# An antibody Fv against an SCP2 domain

Our target was an SCP2 domain-containing protein from Acidimicrobiales, possibly represented here by just one of its domains. The site lay toward the C-terminus, where helices rich in methionine and glutamine meet a short strand and several loops.

The target sequence: MAQFLSEDWIEQAKAIREEYRGKAGDPPHAMKMNLNVKECPDGVGDGGVVEAHIDSTGEEMEMELGHLDSPELTVTLPYDVARSILVEGNPQAGMQAFMSGKIVVTGDMTKLMAMQNGAVDPVQLEIAGKIKDITDA

The starting antibody Fv: VH: EVQLVESGGGLVQPGGSLRLSCAASGFTIDDYVMHWVRQAPGKGLEWVAYIRLPTDYTYYADSVKGRFTISADTSKNTAYLQMNSLRAEDTAVYYCARTDTIDDAVGMDYWGQGTLVTVSS VL: DIQMTQSPSSLSASVGDRVTITCRASQSGYFYVAWYQQKPGKAPKLLIYSNSRLQSGVPSRFSGSRSGTDFTLTISSLQPEDFATYYCQQDNWGVATFGQGTKVEIK

Predicted complex (target, then binder):
């Protein structure tokens, strides 16, 4: 069990995703997205911030620390909101947090809108479940 | 009492411009999503645009993108729709409406009375 | 883009009838539907939000439900004041998509 977005958590999450390399279908929503996770607890991030990115434009989804130089969008959100979306799997939390001003999006919002639609890849559900299982309550 | 009052509608020639206002009372627009929705005579409802406050994030229907601009002045508690390059198919009653972002975020719970825009030679 | 296909486009009914109106989404997804009533010359009025939640002040004879991509508004016993046009509306991150409307007329 590891704290969400700690170094240990990141290493475990990457290891889980690597187990599935080549086994998921193509990412359903191609995007280059930078993340700023603010208000992180002590021991997570640098000065309470984690910078990360998601690149799903290739054959595999890549999630890494740090920002891309030319993202299509940048999403800034509080740590507790990020955990609710990414770990607890609350499908409404993203839209509710955006509509209430807790999530700031710059760039191409249509990339987020697309994520709310379409069929879910069963392999991605399995990955998400394993990541949830390693994450502290 | 929550009220939304639209104004600024009228007759305009094709290619012309018009600015609609939506004055809010009984709440502050700072915490809401403000929408414009139009209804052509005898037709259904068509969503036009929204502005999410306080961050001023905006989004537009494809039919108006590049021609219309939604904005807000929170000091006047008023939302606006600047309509440029107007066409005959923009003829409609224009409503403003709000979505409450504090609770459940779906549904436009208050609407204004509408203001008529007629685009005709 | 999600399209909302509303059916029927019109119907005739008598006071006391059970009336059902359906909106079908063109794709599956994590979105909500609201339902509106509109009388001639008036602004729309919210009846149902978040698929099935009854707006304050709306009579309990109105209900909403979802089954897969089908969203349904039901009026359990039609009243004289319920003759109006009804619209569904899908919400996606604030972007609204309306169905084409269903006119409910006196039989």
């Amino acid at each position: 069990m590891a704290q969400f977005l700690s170094e240990d958590w990141i290493e475990q999450a990457k290891a889980i995703r690597e187990e599935y390399r080549g086994k998921a279908g193509d990412p359903p929503h191609a995007m280059k997205m930078n993340l700023n996770v603010k208000e992180c607890p002590d021991g997570v991030g640098d000065g309470g911030v984690v910078e990360a990115h998601i690149d799903s434009t290739g054959e595999e989804m890549e999630m890494e620390l740090g920002h891309l130089d030319s993202p299509e969008l940048t999403v800034t959100l509080p740590y507790d909101v990020a955990r609710s979306i990414l770990v607890e799997g609350n499908p409404q939390a993203g839209m509710q947090a955006f509509m209430s001003g807790k999530i700031v999006v710059t760039g191409d919002m249509t990339k987020l809108m697309a994520m709310q639609n379409g069929a879910v890849d069963p392999v991605q559900l399995e990955i998400a479940g394993k990541i949830k299982d390693i994450t502290d309550a | 009492e929550v009220q939304l009052v639209e104004s600024g509608g009228g007759l305009v020639q094709p290619g012309g411009s018009l600015r609609l206002s939506c004055a809010a009372s009984g709440f502050t627009i700072d915490d809401y999503v403000m929408h414009w929705v139009r209804q052509a005579p005898g037709k259904g409802l068509e969503w036009v645009a929204y502005i999410r406050l306080p961050t001023d994030y905006t989004y537009y229907a494809d039919s108006v993108k590049g021609r219309f601009t939604i904005s807000a002045d929170t000091s006047k508690n008023t939302a606006y729709l600047q309509m440029n390059s107007l066409r005959a198919e923009d003829t409609a009653v224009y409503y403003c409406a709000r979505t409450d972002t504090i609770d459940d975020a779906v549904g436009m719970d208050y609407w204004g009375q509408g203001t008529l825009v007629t685009v005709s030679s | 883009d999600i399209q909302m296909t509303q059916s029927p486009s019109s119907l005739s009914a008598s006071v006391g009838d059970r009336v059902t109106i359906t909106c079908r989404a063109s794709q599956s997804g994590y979105f909500y539907v609201a339902w509106y009533q509109q009388k001639p010359g008036k602004a729309p009025k919210l009846l149902i939000y978040s698929n099935s939640r009854l707006q304050s002040g709306v009579p309990s004879r109105f209900s909403g439900s979802r089954s897969g991509t089908d969203f349904t508004l039901t009026i359990s016993s039609l009243q004289p004041e319920d003759f109006a046009t009804y619209y569904c509306q899908q919400d996606n991150w604030g972007v609204a998509t309306f169905g084409q409307g269903t006119k409910v007329e006196i039989k």

All structures and binding effects came from computation, with nothing measured at the bench. I'll mark the antibody's heavy and light chains H: and L:, and leave target residues without a prefix. Numbering is sequential along each chain rather than by an antibody scheme. Each mutant was built on, and compared with, the best design so far, which I'll call the parent sequence.

## CDR-H2 and the light-chain loops

Let's begin in CDR-H2, with H:Tyr57Ala. This was predicted to be an affinity-reducing change. It cut a large aromatic side chain down to a methyl group. Neither the starting antibody nor the mutant settled into a reliable pose, so I can't point to a lost contact.

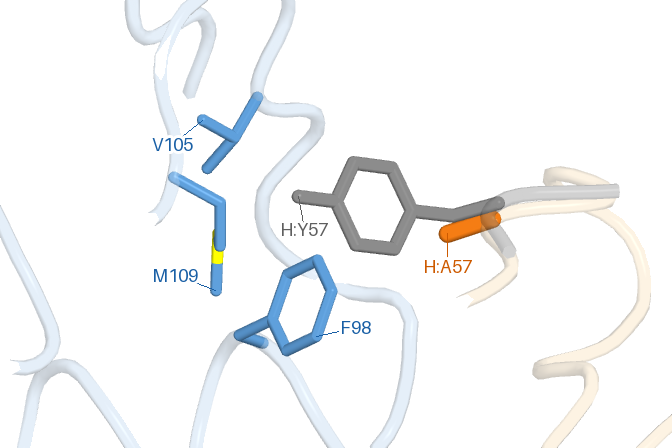
H:Tyr57Ala near target Phe98, Val105 and Met109, with the old side chain in gray, the new one in orange and target residues in blue. In every panel, a dashed line is a polar contact in that particular model; the text follows the consensus of the predictions, so the two can differ.

After L:Trp93Leu, in CDR-L3, the modelled binder likely bound more loosely. The placement was again uncertain. Leucine kept the position hydrophobic, so the result suggested that the size or flatness of the indole mattered too.

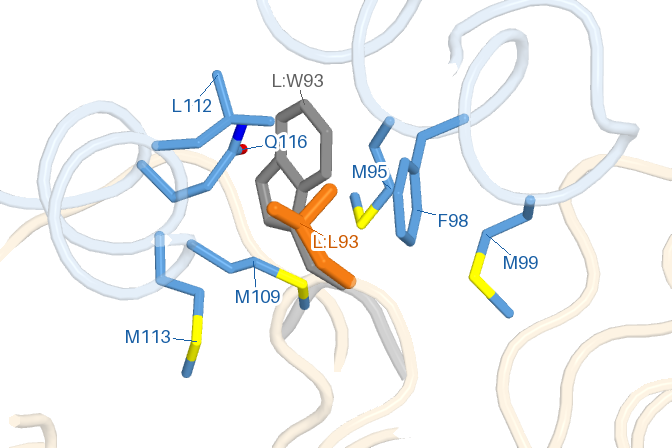
L:Trp93Leu with target Met95, Phe98, Met109, Leu112 and Met113.

Per the model, L:Tyr32Lys, in CDR-L1, probably lowered affinity for the target. A flexible, positively charged chain replaced an aromatic ring, but without a dependable pose for either version, contacts offered no explanation.

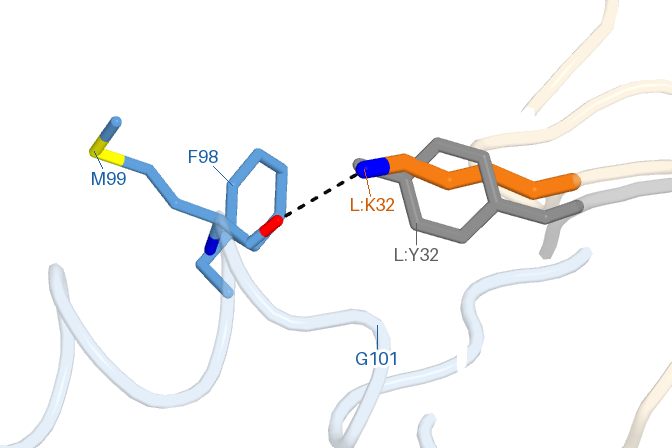
L:Tyr32Lys with target Phe98, Met99 and Gly101, the old binder overlaid on the new pose.

Next door, L:Phe31Tyr gave a predicted hit comparable to the parent sequence. It kept the ring and added only a hydroxyl, which apparently made little difference. The pose remained unresolved, and phenylalanine stayed.

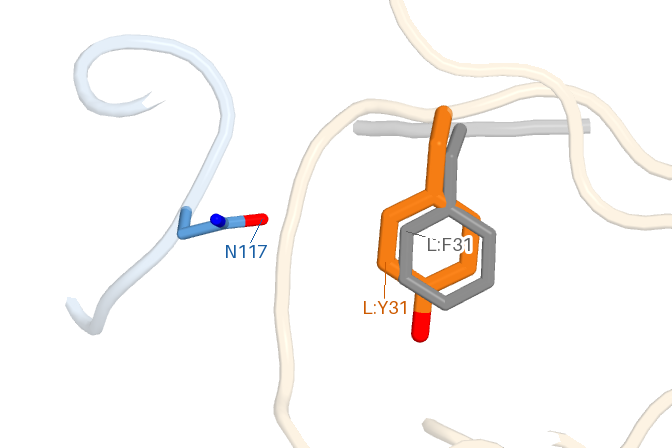
L:Phe31Tyr beside target Asn117.

With L:Asn92Ile in place in CDR-L3, computed binding was weaker than for the parent sequence. Isoleucine cannot make the side-chain hydrogen bonds that an amide can. That was one possible cost, though neither structure was certain enough to show it.

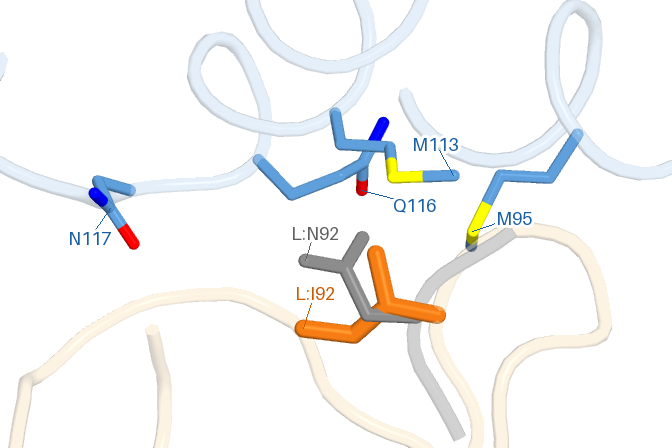
L:Asn92Ile with target Met95, Met113, Gln116 and Asn117.

The double mutant L:Tyr30Val/L:Trp93Asn was predicted to reduce affinity. It removed an aromatic ring from CDR-L1 and another from CDR-L3. With two changes at once and no trustworthy pose, I can't divide the loss between them.

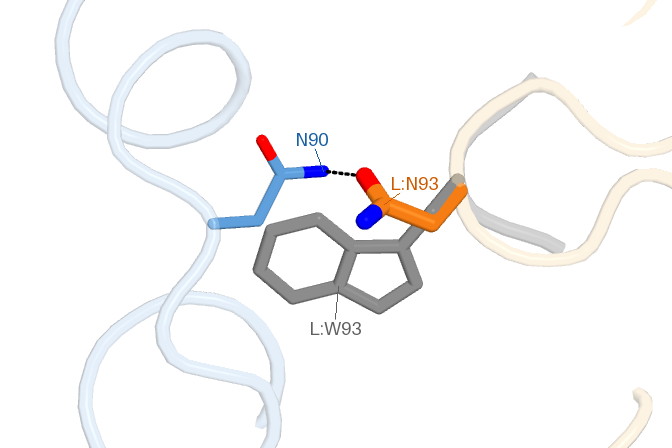
L:Trp93Asn with target Asn90, the old binder overlaid on the new pose.

After L:Tyr32Leu, the binder was expected to bind much as before, and its placement was still unclear. Compare that with lysine at the same position: the ring seemed dispensable, provided the replacement was uncharged and hydrophobic. Our parent sequence was still the starting antibody.

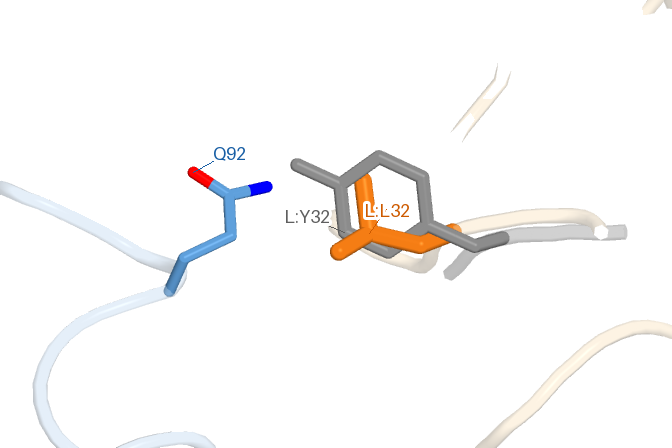
L:Tyr32Leu beside target Gln92.

## CDR-H3 and CDR-L1

According to the model, H:Thr99Met, in CDR-H3, probably boosted affinity, and this mutant became the parent sequence. Now we had a pose we could read. The new methionine only grazed the target's own Met99, too little contact to explain the gain. The longer, nonpolar side chain may instead have helped to organize the loop.

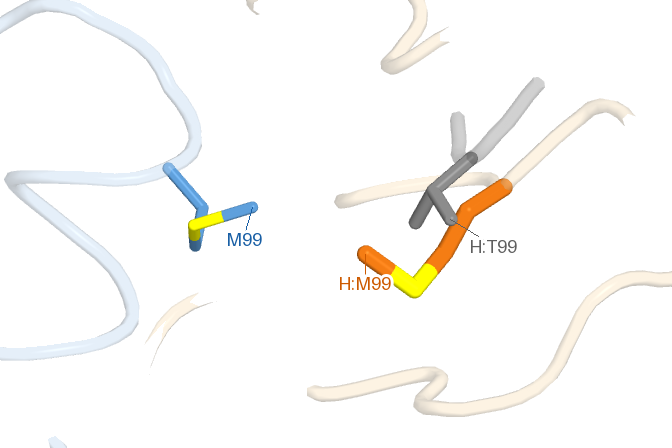
H:Thr99Met beside the target's Met99.

The CDR-L1 mutant L:Gly29Tyr came out as a predicted hit on a par with the parent sequence. Glycine had brushed Gln116, Asn117 and Gly118, whereas tyrosine brushed only Gln116. Around it, L:Gln27 gained a hydrogen bond to Asn117, the L:Tyr30 backbone gained one to Gln92, and L:Phe31 packed against Gln116. But L:Tyr32 lost its packing on Met95, and L:Trp93 its packing on Gln116. Gains and losses seemed to cancel, and glycine stayed.

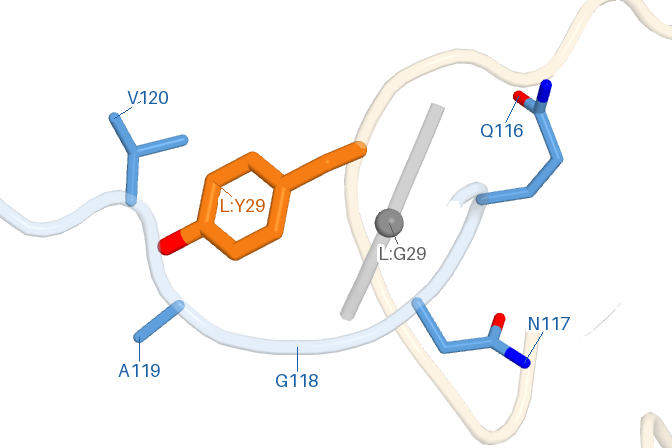
L:Gly29Tyr with the target stretch from Gln116 to Val120.

With L:Phe31Asn, predicted binding was weaker than for the parent sequence. Phenylalanine had made only glancing contact with Gln116, yet the mutant had no reliable pose. Since tyrosine had been tolerated here, I would infer that a ring helped support the shape of CDR-L1.

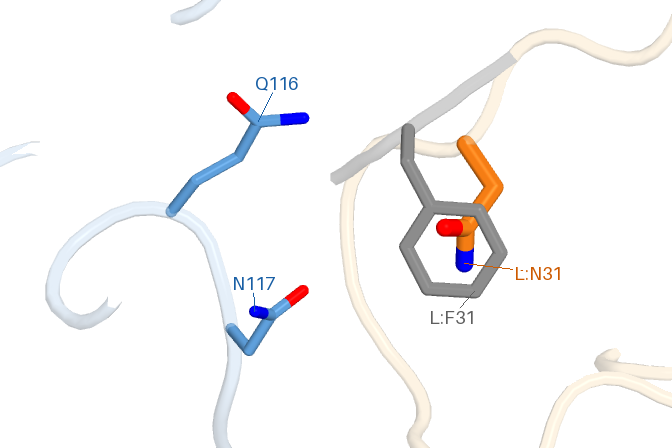
L:Phe31Asn with target Gln116 and Asn117.

## The surface around target Phe98 and Met99

Back in CDR-H2, H:Tyr57Ile was predicted to be a strongly affinity-reducing change. The tyrosine had rested against Phe98, and with isoleucine the complex could no longer be placed with confidence. Both alanine and isoleucine had now fallen short. This position seemed to need the reach and broad face of an aromatic ring, beyond simple hydrophobicity.

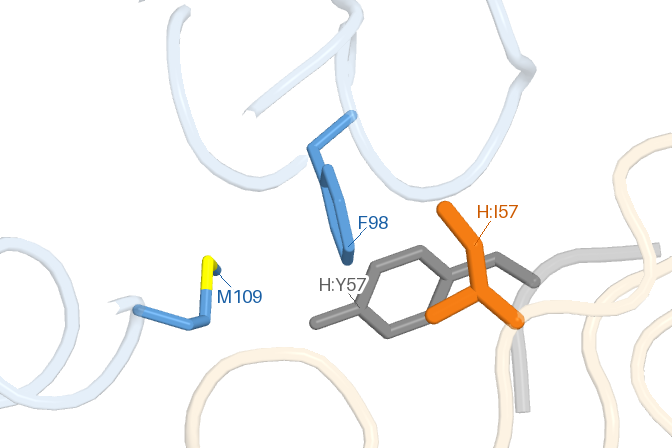
H:Tyr57Ile with target Phe98 and Met109.

After H:Val106Leu, in CDR-H3, the modelled binder likely bound tighter, and we carried the change forward. Valine had made no consistent contact with the target, while leucine packed against Gln96 and Met99. One extra carbon apparently let it bridge the gap. Elsewhere, H:Arg52 gained packing on Gly101 and L:Trp93 gained a hydrogen bond to the Leu112 backbone, although L:Tyr32 lost its packing on Met95.

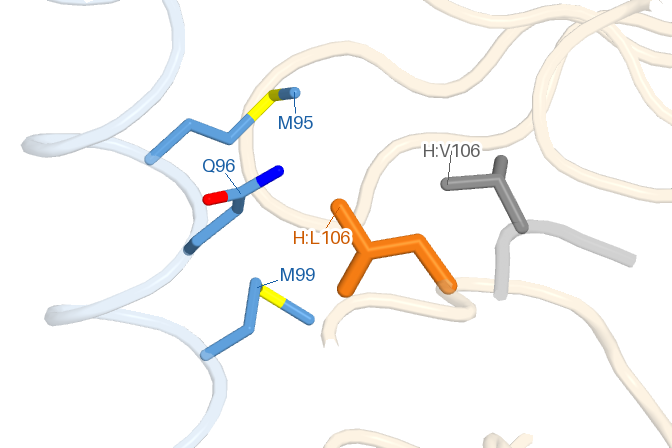
H:Val106Leu with target Met95, Gln96 and Met99.

Per the model, L:Gly29Ala/L:Gly94Phe probably lowered affinity a great deal. The CDR-L1 glycine had lightly touched Gln116 through Gly118, and the CDR-L3 glycine had skimmed Met99. The mutant had no dependable pose. Because L:Gly29 had earlier accepted tyrosine, I suspect crowding or backbone strain from the new phenylalanine, but that change was never tested alone.

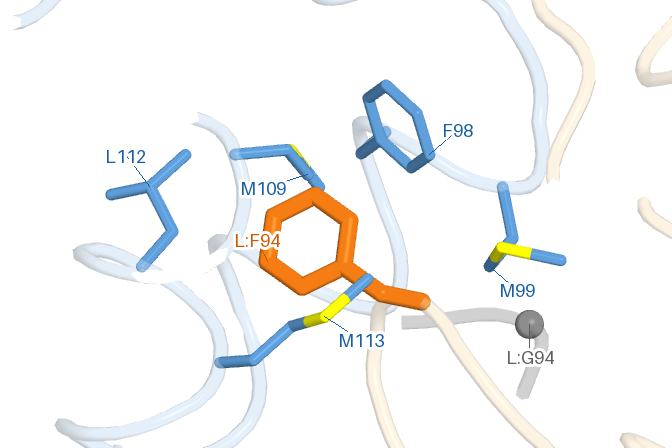
L:Gly94Phe with target Phe98, Met99, Met109, Leu112 and Met113, the mutant overlaid on the earlier design's pose.

H:Arg52His/L:Trp93His gave a far weaker predicted hit than the parent sequence. In CDR-H2, the arginine had hydrogen-bonded to the backbones of Phe98 and Ile103 and packed against Phe98, Met99 and Gly101. The tryptophan had nestled among Gly94, Met95, Phe98, Met109, Leu112 and Met113, with a hydrogen bond to the Leu112 backbone. With two histidines, the pose became uncertain. A small, polar ring seemed a poor filler for the tryptophan's greasy pocket, though either change could have contributed.

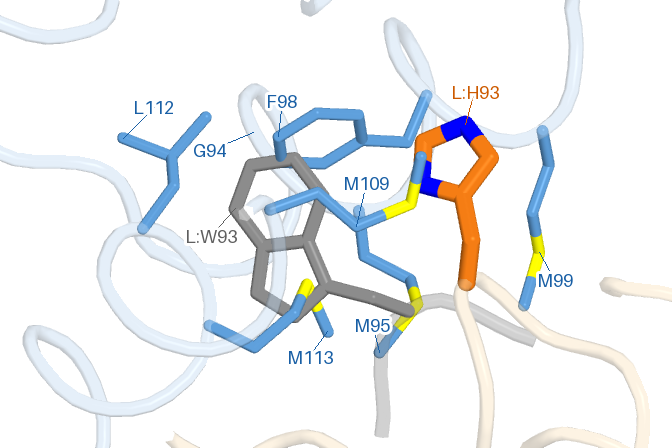
L:Trp93His with target Gly94, Met95, Phe98, Met99, Met109, Leu112 and Met113.

With H:Arg52Leu alone, computed binding was stronger, and the mutant became the parent sequence. Leucine gave up the arginine's hydrogen bonds but kept the packing on Phe98 and Met99, while H:Thr55 took over the contact with Gly101. Packing was also lost between H:Val33 and Met99, H:Thr101 and Ser100, and H:Asp104 and Gln96. So why a gain? Plausibly, burying a charge against this nonpolar surface had cost more than the hydrogen bonds repaid.

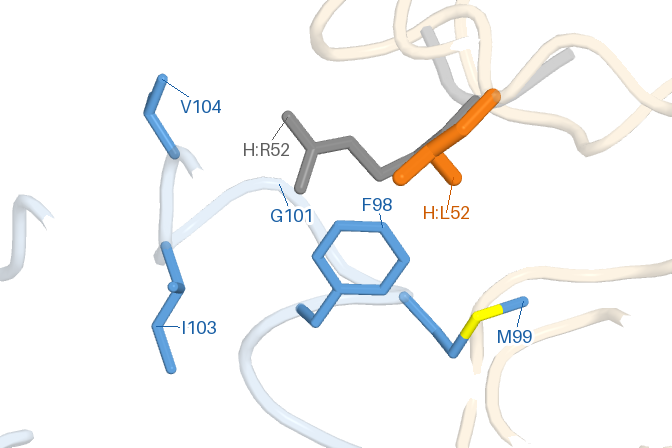
H:Arg52Leu with target Phe98, Met99, Gly101, Ile103 and Val104.

## The target loop around Gly118

In CDR-L1, L:Ser28Asn was predicted to be an affinity-neutral change. Serine had made a backbone-to-backbone hydrogen bond with Gly118, whereas asparagine merely brushed Gln116, Asn117 and Gly118. A new hydrogen bond from H:Asp104 to Gln96 may have made up the difference. Serine stayed.

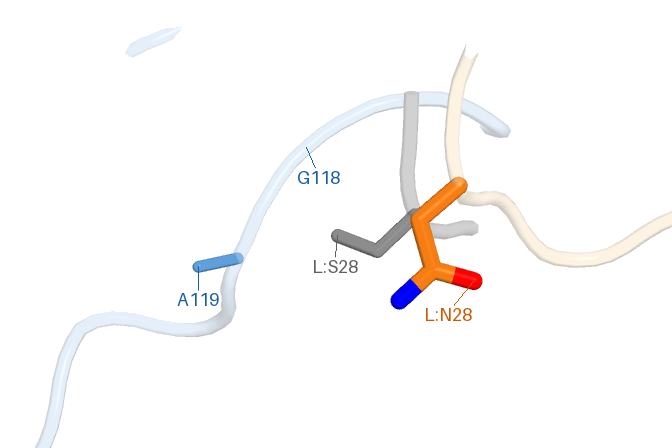
L:Ser28Asn with target Gly118 and Ala119.

After H:Pro54Thr/L:Ser28Tyr, the binder was expected to bind tighter, and both changes were kept. In CDR-H2, proline had grazed Met99, Ser100 and Gly101, and threonine grazed just the latter two. The new tyrosine preserved the backbone hydrogen bond with Gly118 and added packing on Ala119. Nearby, L:Tyr30 gained packing on Ala119 and a hydrogen bond to the Val120 backbone, while H:Leu106 firmed up its contact with Met99. The contacts suggested a better seating of CDR-L1, but neither change was isolated.

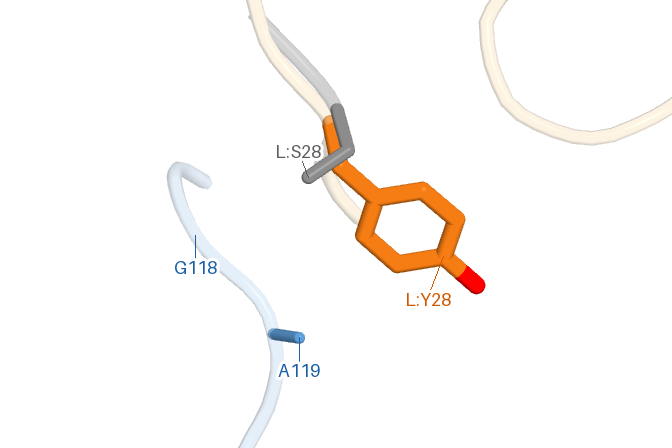
L:Ser28Tyr with target Gly118 and Ala119.

## The interface as a whole

That mutant was the best design overall, carrying H:Arg52Leu/H:Pro54Thr/H:Thr99Met/H:Val106Leu/L:Ser28Tyr. Its predicted binding was far better than the starting antibody's, although the modelled interface was only moderately confident.

The final sequence: VH: EVQLVESGGGLVQPGGSLRLSCAASGFTIDDYVMHWVRQAPGKGLEWVAYILLTTDYTYYADSVKGRFTISADTSKNTAYLQMNSLRAEDTAVYYCARMDTIDDALGMDYWGQGTLVTVSS VL: DIQMTQSPSSLSASVGDRVTITCRASQYGYFYVAWYQQKPGKAPKLLIYSNSRLQSGVPSRFSGSRSGTDFTLTISSLQPEDFATYYCQQDNWGVATFGQGTKVEIK

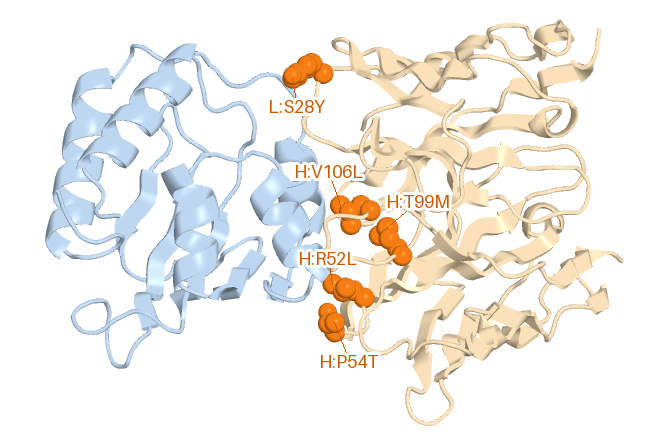
The whole final complex, with the target in pale blue, the binder in pale orange and the side chains that differ from the start as orange spheres.

So what did this target want? Above all, the predictions favored large aromatic side chains on its methionine-rich face. L:Trp93 occupied the pocket lined by Met95, Phe98, Met109, Leu112 and Met113, and H:Tyr57 covered Phe98 and Met109. H:Tyr59, which was never varied, lay against Met109 and Met113.

Around target Met99, they favored nonpolar, aliphatic side chains: leucine at H:52 and H:106, with methionine at H:99 perhaps acting indirectly. H:Val33 added packing there, and H:Thr101 hydrogen-bonded to the Met99 backbone.

At the rim, the favored design combined packing with hydrogen bonds to the target's backbone. L:Tyr28 and L:Tyr30 held the stretch from Gln116 to Val120, and the amide of L:Asn92 bonded to the Met113 backbone. L:Tyr32 packed on Gln92 and Met95 and hydrogen-bonded to Gln96, although leucine had been tolerated there early on.

Finally, the predictions argued against shrinking H:Tyr57 or L:Trp93, removing the ring at L:31, replacing the amide at L:92 with a hydrophobe, or placing a positive charge at H:52 or L:32. More tentatively, they favored leaving L:Gly94 small.